# Mutating an antibody Fv against a DsrE family protein

The target is a DsrE family protein from unclassified Candidatus Bathyarchaeota.

Target sequence: MEKNILVIIKSSPVTNLNYYEALRTAAGLWDHMVTVLWIGKGVHGAVDNIDKSLTDRFLTDLPELDIDLFVETESLFSSGFDEEDLIESVELADSYKVLELIGEAEVTLVY

Starting Fv, with the heavy chain (HC) and light chain (LC) each numbered sequentially: VH: QVQLKESGPGLVAPSQSLSITCTVSGFSLEDSRFNWIRQPPGKGLEWLGMIFKEPITIYNSALKSRLSITKDNSKSQVFLKMNSLQTDDTARYYCAREEPGSKVPSDTYYWGQGTLVTVSA VL: DIQMTQTTSSLSASLGDRVTISCRASHDITVSLNWYQQKPDGTLKLLIYYTKYLESGVPSRFSGSGSGTDYSLTISNLEQEDVATYFCQQRHTPTVTFGGGTKLEIK

Predicted complex (target, then binder):
């Protein structure tokens, strides 16, 4: 049965285990309707300023699997980034979009 | 080209209900967010509420029990209803559209001109 | 809801002055603070979003700063066209609240 799955990434990429595992899990759930959302310290995984050699393939592949990628706008700006810093495939999600994503999710995974 | 036009009753007696219509042209309502905001004469701005793309509405907590925001996509109209009016509900009432899908956080309101509602016996 | 307080309701300054308008939130709003300008004719314009970013077309003499609960708008080199009422607005919560406004006049 196909489910709406929200994968939330809160962990900083510096620790790497949760960041990598979240993207691998999202890709592994391709037969569901998956959305990825970076919030908090996780936003560093959504910007184009760190070594992503372990995860670059996932970041390229996820949009091809119709997996939407979002970063929480408030978290992005509070970390000192703006939309110009984002990886191309990532979209902003304001508080209203986040409410929508949470409300639509049947399963929420937090990393 | 987006245009917003509020249409309201002008004068309303206390304890009655207010109904204001915002007529929108230049785009479909289904994917847009619409706000109602009021400003009493000589005073500041008060946000009343918002209706989302989905049937989600969010209201100013202090006014929630008196407010209803709805829309009719086929008529390109957004509606505000407020019950139990009192004289301190006298204000200019604005509808405002948030630009959907912007890269910049879209707090930019495209404002109607507003319609004055006076609550008086 | 989060209350937004602008303790200065009106302010007078001279052309060329540097003016600072303050805004305080009742709760931590991180950086989700916008500034609006309302001209005397009633027209409203977004100036600054997310504390410090200028909206397109806003002169660089406008700047914003703050975090948490304390925020400010600074206008350097004040000009006649800056006569307006300035409102802060928080968007941290889904419910939106505005400050009471600060009316700026030129002497």
């Amino acid at each position: 049965m196909e489910k709406n799955i929200l994968v939330i990434i809160k962990s900083s990429p510096v620790t790497n285990l949760n960041y990598y595992e979240a993207l691998r899990t999202a890709a592994g759930l391709w037969d569901h309707m998956v959305t990825v959302l970076w919030i908090g310290k996780g936003v560093h995984g959504a910007v184009d300023n760190i070594d992503k050699s372990l995860t670059d393939r996932f970041l390229t592949d996820l949009p091809e699997l119709d997996i939407d990628l979002f970063v929480e706008t408030e978290s992005l700006f509070s970390s000192g980034f703006d939309e110009e810093d984002l990886i191309e495939s990532v979209e902003l999600a304001d508080s209203y979009k986040v409410l929508e994503l949470i409300g639509e999710a049947e399963v929420t995974l937090v990393y | 080209q987006v245009q917003l036009k509020e249409s309201g009753p002008g004068l309303v007696a206390p304890s009655q209900s207010l109904s204001i219509t915002c007529t929108v042209s230049g785009f479909s309502l289904e994917d847009s967010r619409f706000n109602w905001i009021r400003q009493p004469p000589g005073k500041g701005l008060e946000w009343l509420g918002m209706i989302f793309k989905e049937p989600i509405t969010i209201y100013n907590s202090a006014l929630k029990s008196r407010l209803s925001i709805t829309k009719d996509n086929s008529k390109s109209q957004v509606f505000l209803k407020m019950n139990s009016l009192q004289t301190d509900d006298t204000a200019r009432y604005y509808c405002a559209r948030e630009e959907p899908g912007s890269k910049v956080p879209s707090d930019t309101y495209y404002w109607g001109q507003g319609t004055l509602v006076t609550v008086s016996a | 809801d989060i209350q937004m307080t602008q303790t200065t309701s009106s302010l007078s300054a001279s052309l060329g002055d540097r003016v600072t308008i303050s805004c305080r939130a009742s709760h931590d709003i991180t950086v989700s603070l916008n500034w609006y300008q309302q001209k005397p004719d009633g027209t409203l314009k977004l100036l600054i979003y997310y504390t410090k970013y200028l909206e397109s077309g806003v002169p660089s003499r406008f700047s914003g700063s703050g975090s948490g609960t304390d925020y400010s708008l600074t206008i350097s080199n004040l000009e006649q066209e800056d006569v307006a009422t300035y409102f802060c607005q928080q968007r941290h919560t889904p419910t939106v609240t505005f400050g009471g406004g600060t009316k700026l006049e030129i002497k």

All structures and binding effects here are computed rather than measured, so read them as predictions.

## Candidate 1: HC V104Y and LC Y50M

Combining HC V104Y with LC Y50M greatly reduces predicted binding relative to the starting design, our first baseline. HC Val104 in CDR-H3 only grazes target Glu83 and Leu92, while LC Tyr50 in CDR-L2 rests against target Thr73 and Phe77. The mutant cannot be placed reliably on the target. Added bulk in one loop or a lost aromatic ring in the other could be responsible, and neither mutation is kept.

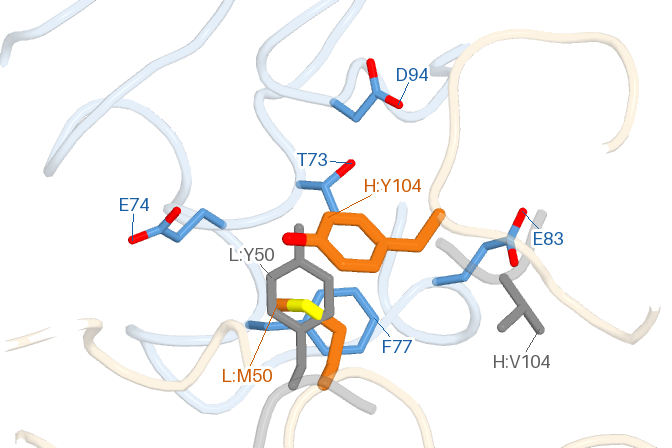
LC Y50M and HC V104Y, with old side chains in gray, new ones in orange, and target Thr73, Glu74, Phe77, Glu83 and Asp94 in blue. The close-ups each come from a single predicted structure, whose polar contacts are dashed; the discussion ignores those that don't recur across predictions.

## Candidate 2: LC I29V and LC V96G

The pair LC I29V and LC V96G ranks far worse than the baseline. Both original contacts are marginal: CDR-L1 Ile29 with target Glu74, and CDR-L3 Val96 with target Tyr96. No dependable binding pose emerges. Smaller side chains may leave the loops less well supported, and glycine adds backbone flexibility, but the two effects cannot be separated.

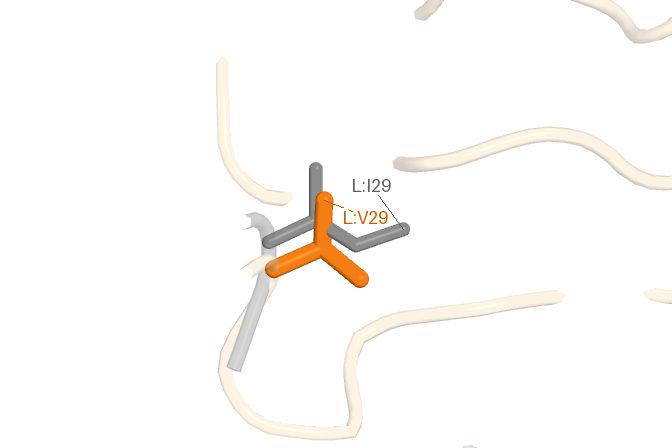
LC I29V, with the candidate overlaid on the baseline pose and no target residue near enough to draw.

## Candidate 3: HC V104A and LC V31L

Together, HC V104A and LC V31L are expected to reduce affinity sharply. In the baseline, CDR-L1 Val31 sits against target Phe77 and Ser78, whereas HC Val104 hardly reaches target Glu83 and Leu92. Leucine might fit poorly where the shorter valine sits, but the new complex is too uncertain to show this, and the alanine may also contribute.

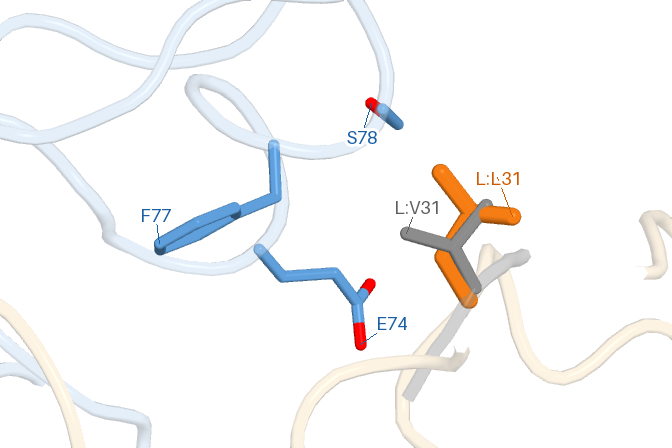
LC V31L, overlaid on the baseline pose beside target Glu74, Phe77 and Ser78.

## Candidate 4: HC R33K

HC R33K is predicted to be very harmful. Arg33 in CDR-H1 forms a salt bridge with target Asp94 and lies against target Tyr96; with lysine, the model finds no convincing pose. Since both residues are positive, charge alone seems insufficient. Arginine's flat guanidinium group can pair with a carboxylate while resting on an aromatic ring, a double role that lysine probably fills poorly.

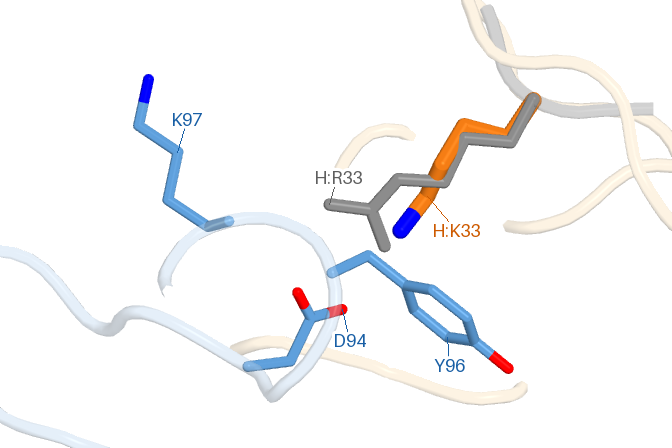
HC R33K, overlaid on the baseline pose with target Asp94, Tyr96 and Lys97.

## Candidate 5: LC V96T

LC V96T scores below the baseline. The CDR-L3 valine only brushes target Tyr96, yet the mutant's placement becomes uncertain. Threonine has nearly the same shape, with a hydroxyl in place of a methyl group, which suggests that this position prefers a nonpolar side chain.

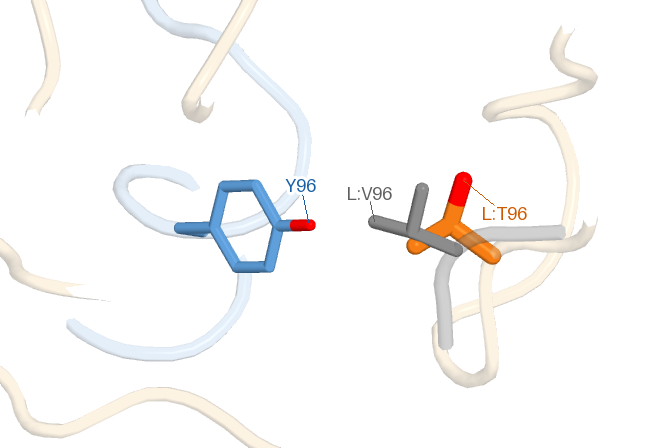
LC V96T, overlaid on the baseline pose near target Tyr96.

## Candidate 6: LC Y53R

With LC Y53R, predicted binding is improved. Tyr53 in CDR-L2 lies against target Phe77 and Asp82. Arginine retains the Phe77 contact and forms a salt bridge with Asp82. The likely advantage is that its long side chain can still cover the ring while its positive tip complements the acid. This mutation is carried forward into the new baseline.

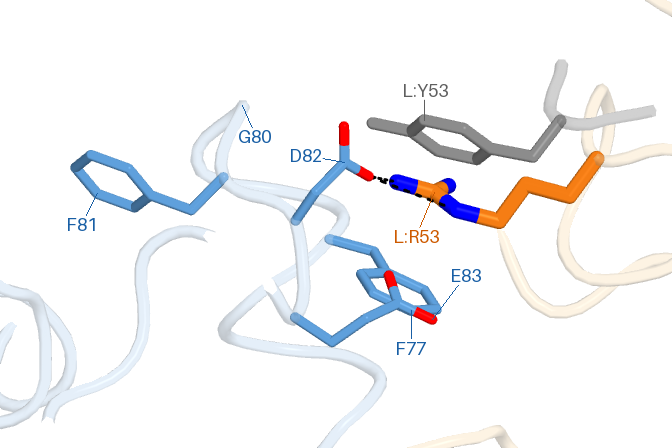
LC Y53R among target Phe77, Gly80, Phe81, Asp82 and Glu83.

## Candidate 7: LC V96I

LC V96I leaves predicted binding essentially unchanged. Like valine, isoleucine makes only glancing contact with target Tyr96. Its tolerance fits the nonpolar preference suggested by threonine and, less directly, glycine. The extra carbon brings no evident benefit, so the baseline keeps valine.

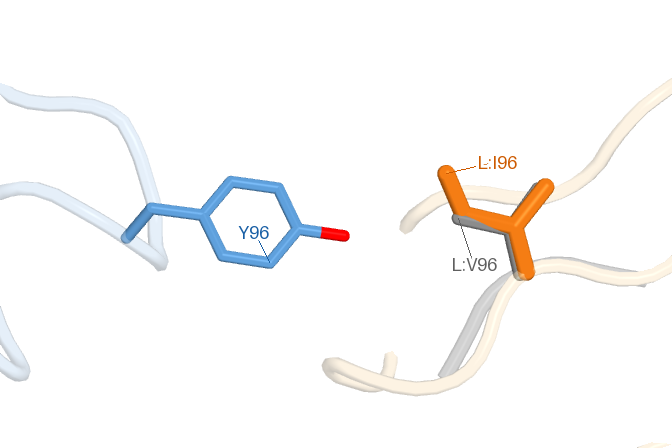
LC V96I next to target Tyr96.

## Candidate 8: HC K103V and LC R53W

A candidate carrying HC K103V and LC R53W scores far below the baseline. CDR-H3 Lys103 just reaches target Glu83, and LC Arg53 engages target Phe77 and Asp82. The mutant has no trustworthy pose. Both mutations remove positive charge beside an acidic target patch, a plausible cause that cannot be assigned to either alone.

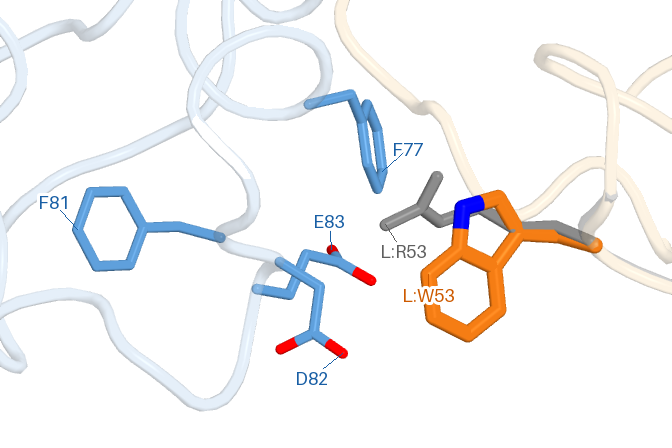
LC R53W with target Phe77, Phe81, Asp82 and Glu83.

## Candidate 9: LC Y50N

Predicted binding is greatly reduced by LC Y50N. In the current baseline, this CDR-L2 tyrosine spans target Thr73, Glu74 and Phe77, while asparagine reaches only Phe77. A small polar amide apparently cannot replace the broad surface that the ring presents to this target helix.

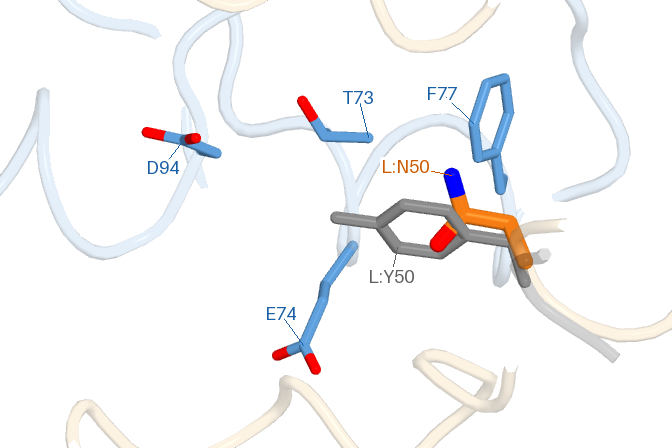
LC Y50N with target Thr73, Glu74, Phe77 and Asp94.

## Candidate 10: LC S32I and LC T93L

LC S32I with LC T93L ranks worse than the baseline. In CDR-L1, serine's hydrogen bond to target Glu74 gives way to isoleucine packing against target Thr73, Glu74 and Phe77. In CDR-L3, leucine lies against target Ser95 and Tyr96, where threonine only skimmed Tyr96.

Elsewhere, LC Thr30 loses its hydrogen bond to target Glu74, and HC Arg33 switches its salt bridge from target Asp94 to Glu100. The added packing seems not to repay the disturbed polar contacts, though each mutation's share is unknown.

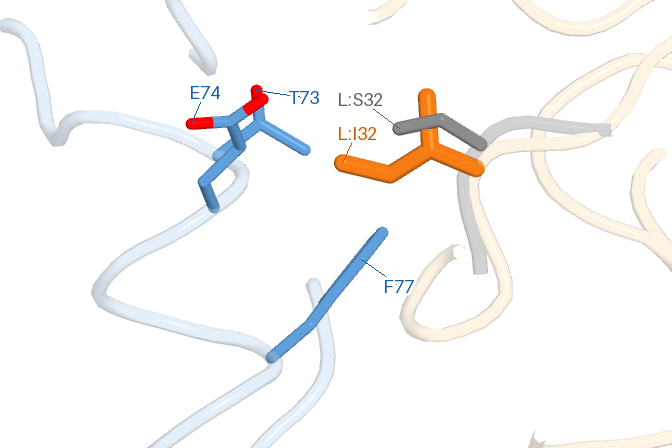
LC S32I with target Thr73, Glu74 and Phe77, the baseline binder overlaid on the new pose.

## Candidate 11: HC P105I

HC P105I is predicted to be harmless, but no more than that. This CDR-H3 proline has no consistent target contact in the current baseline, whereas isoleucine meets target Thr73 and Leu92. New contacts need not produce a better ranking, and proline stays.

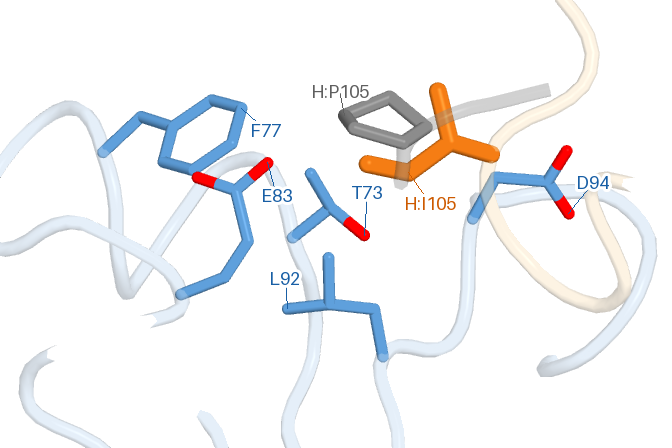
HC P105I with target Thr73, Phe77, Glu83, Leu92 and Asp94.

## Candidate 12: LC R91D

LC R91D is expected to reduce affinity substantially. Arg91 in CDR-L3 lightly touches target Ser95 and Tyr96. Aspartate gains a backbone hydrogen bond to target Ser95, but LC Pro94 loses its backbone bond to target Tyr96. That exchange hardly explains so large a drop; reversing the charge near target Asp94 may matter more.

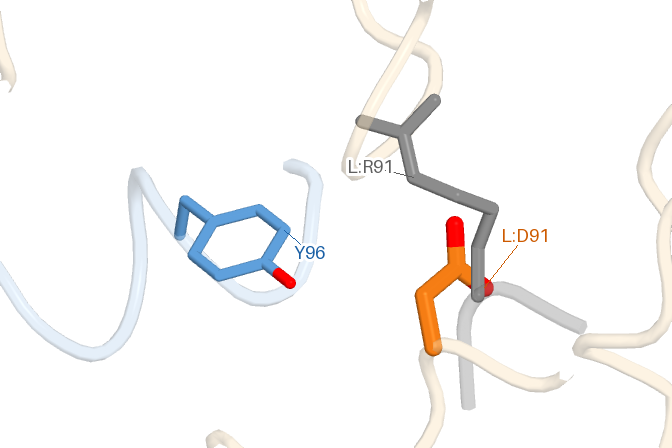
LC R91D beside target Tyr96.

## Candidate 13: HC E54A

HC E54A ranks about level with the baseline and is not adopted. Neither glutamate nor alanine holds a persistent target contact from this CDR-H2 position. Elsewhere, LC Arg53 gains a salt bridge to target Glu83 and LC Thr30 loses its hydrogen bond to target Glu74, changes that may offset each other.

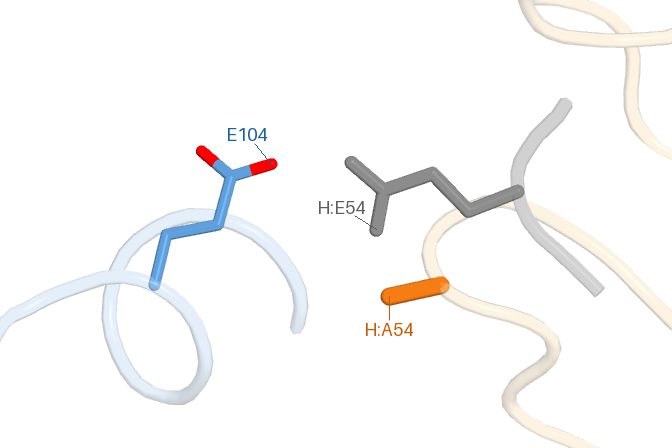
HC E54A with target Glu104.

## Candidate 14: LC Y50V and LC R91N

Pairing LC Y50V with LC R91N is predicted to be strongly harmful. In the baseline, LC Tyr50 covers target Thr73, Glu74 and Phe77, and LC Arg91 grazes target Ser95 and Tyr96. The mutant docks differently: its Val50 brushes target Leu54, and its Asn91 contacts target Arg24 through packing and a backbone hydrogen bond. Removing both the ring and the charge probably undermines the original binding mode.

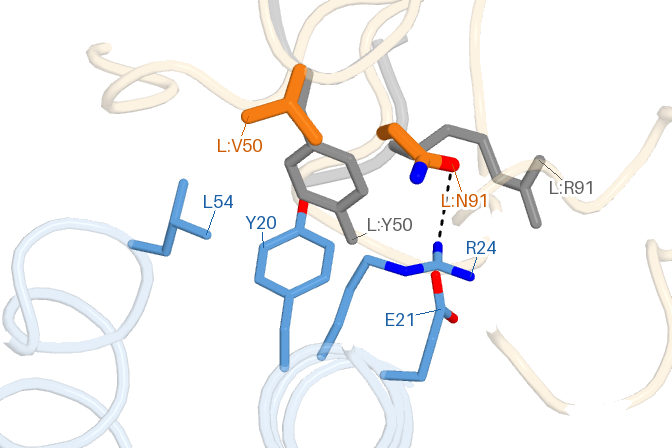
LC Y50V and LC R91N with target Tyr20, Glu21, Arg24 and Leu54, the baseline binder overlaid on the new pose.

## Candidate 15: LC T30D

LC T30D scores far below the baseline. Thr30 in CDR-L1 touches target Glu74 and hydrogen-bonds to it. Aspartate remains in contact but puts a negative charge beside that glutamate, so repulsion is the likely cost. LC Tyr50 also loses its packing against target Glu74, and a new contact between HC Pro105 and target Thr73 evidently does not compensate.

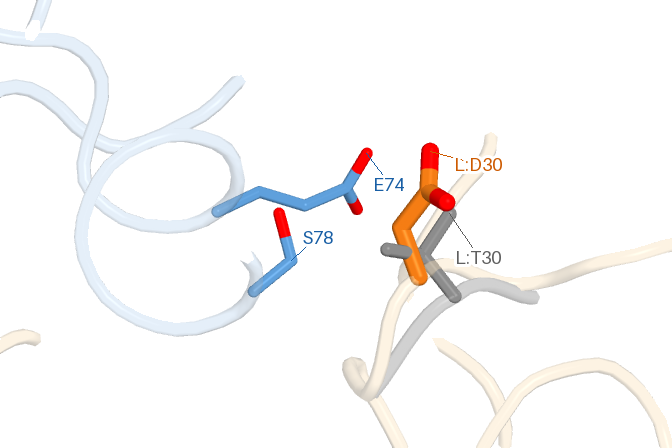
LC T30D beside target Glu74 and Ser78.

## Candidate 16: HC S102A and LC T93A

Together, HC S102A and LC T93A are expected to enhance affinity. In CDR-H3, serine's faint contact with target Leu92 disappears. In CDR-L3, where threonine only skimmed target Tyr96, alanine settles against target Ser95 and Tyr96 and makes a backbone hydrogen bond to Ser95.

LC Arg91 and LC Thr95 gain backbone bonds to target Ser95 and Tyr96, respectively, while LC Pro94 loses its bond to Tyr96. Packing shifts too: LC Ser32 replaces LC Tyr50 against target Glu74, and HC Ile58 leaves target Tyr96. Alanine may let CDR-L3 sit more snugly, but neither mutation is tested alone. Both enter the baseline.

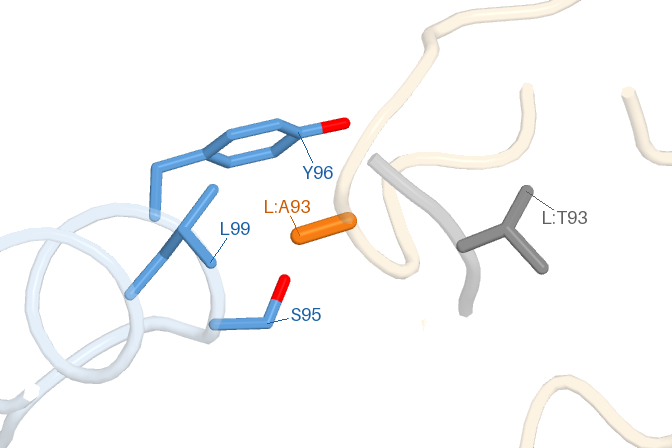
LC T93A with target Ser95, Tyr96 and Leu99.

## Candidate 17: HC I58T and LC T95P

With HC I58T and LC T95P, predicted binding is sharply reduced. The CDR-H2 mutation swaps a faint contact with target Leu99 for one with target Tyr96. At LC position 95, the backbone hydrogen bond to target Tyr96 becomes a mere touch, and LC Arg91 and Ala93 lose their bonds to target Ser95. HC Arg33 also leaves target Tyr96.

LC His92 and Pro94 gain contacts, apparently too little to compensate. Proline restricts the backbone and lacks an amide hydrogen, so it may reshape CDR-L3, although the HC mutation could contribute.

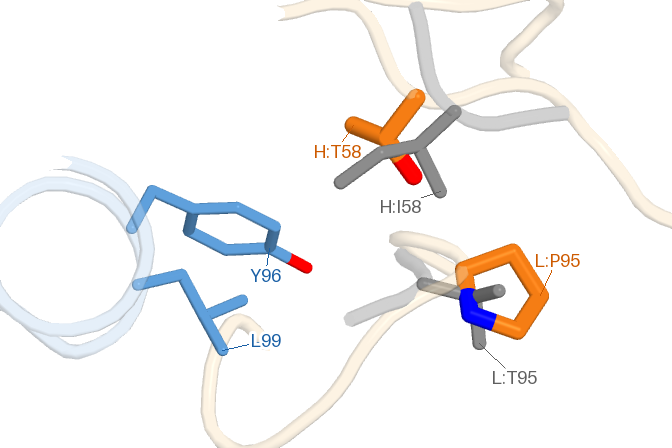
LC T95P and HC I58T with target Tyr96 and Leu99.

## Candidate 18: HC D107N

Predicted binding is about unchanged by HC D107N. Asp107 in CDR-H3 sits near the similarly charged target Asp94, which neutral asparagine only brushes. HC Glu54 also ceases to lie close to target Glu104. Removing these apparent repulsions brings no clear gain, which the contacts do not explain, and the mutation is not kept.

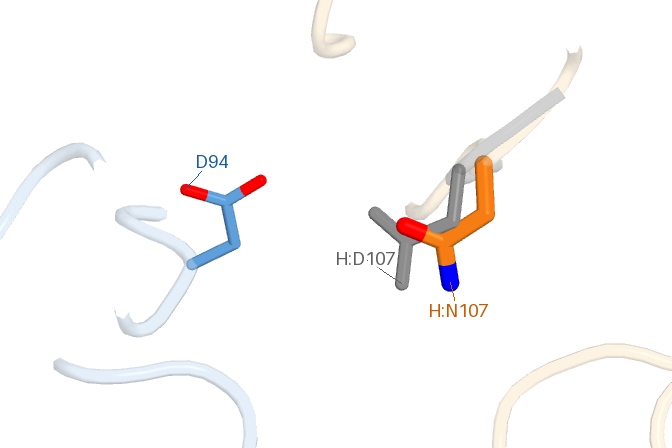
HC D107N near target Asp94.

## The resulting design

The best design carries LC Y53R, HC S102A and LC T93A. It ranks far better than the starting Fv, and its interface is modeled with confidence.

Final sequence: VH: QVQLKESGPGLVAPSQSLSITCTVSGFSLEDSRFNWIRQPPGKGLEWLGMIFKEPITIYNSALKSRLSITKDNSKSQVFLKMNSLQTDDTARYYCAREEPGAKVPSDTYYWGQGTLVTVSA VL: DIQMTQTTSSLSASLGDRVTISCRASHDITVSLNWYQQKPDGTLKLLIYYTKRLESGVPSRFSGSGSGTDYSLTISNLEQEDVATYFCQQRHAPTVTFGGGTKLEIK

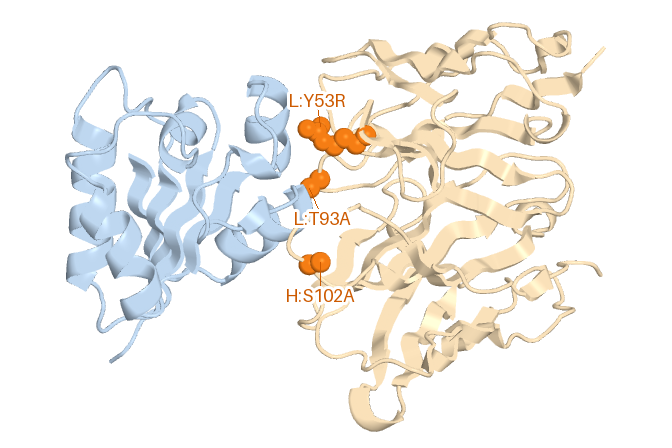
The whole final complex, with the target in pale blue, the binder in pale orange and the side chains of LC Y53R, HC S102A and LC T93A as orange spheres.

## What this target wants from a binder

The predictions favor a binder that covers target Phe77 and Tyr96 while offering positive charges or hydrogen bonds to the acids around them. Near target Phe77, that means the broad ring of LC Tyr50 and an arginine at LC position 53 to pair with target Asp82. Target Glu74 is best served by the polar side chains of LC Thr30, Ser32 and His92.

Around target Asp94 and Tyr96, the models favor HC Arg33 and LC Arg91, each of which pairs with the acid and contacts the tyrosine in the final design. HC Met50, HC Phe52 and a nonpolar residue at LC position 96 surround that ring. CDR-L3 adds backbone hydrogen bonds to target Ser95 and Tyr96, with LC Ala93 favored in combination with HC Ala102.

The predictions argue against aspartate at LC positions 30 and 91, lysine in place of HC Arg33, a small replacement for LC Tyr50, and threonine at LC position 96. Proline at LC position 95 and isoleucine at LC position 32 are also suspect, though each appears only in a double mutant. Extra packing or removal of a nearby like charge does not by itself guarantee better predicted binding.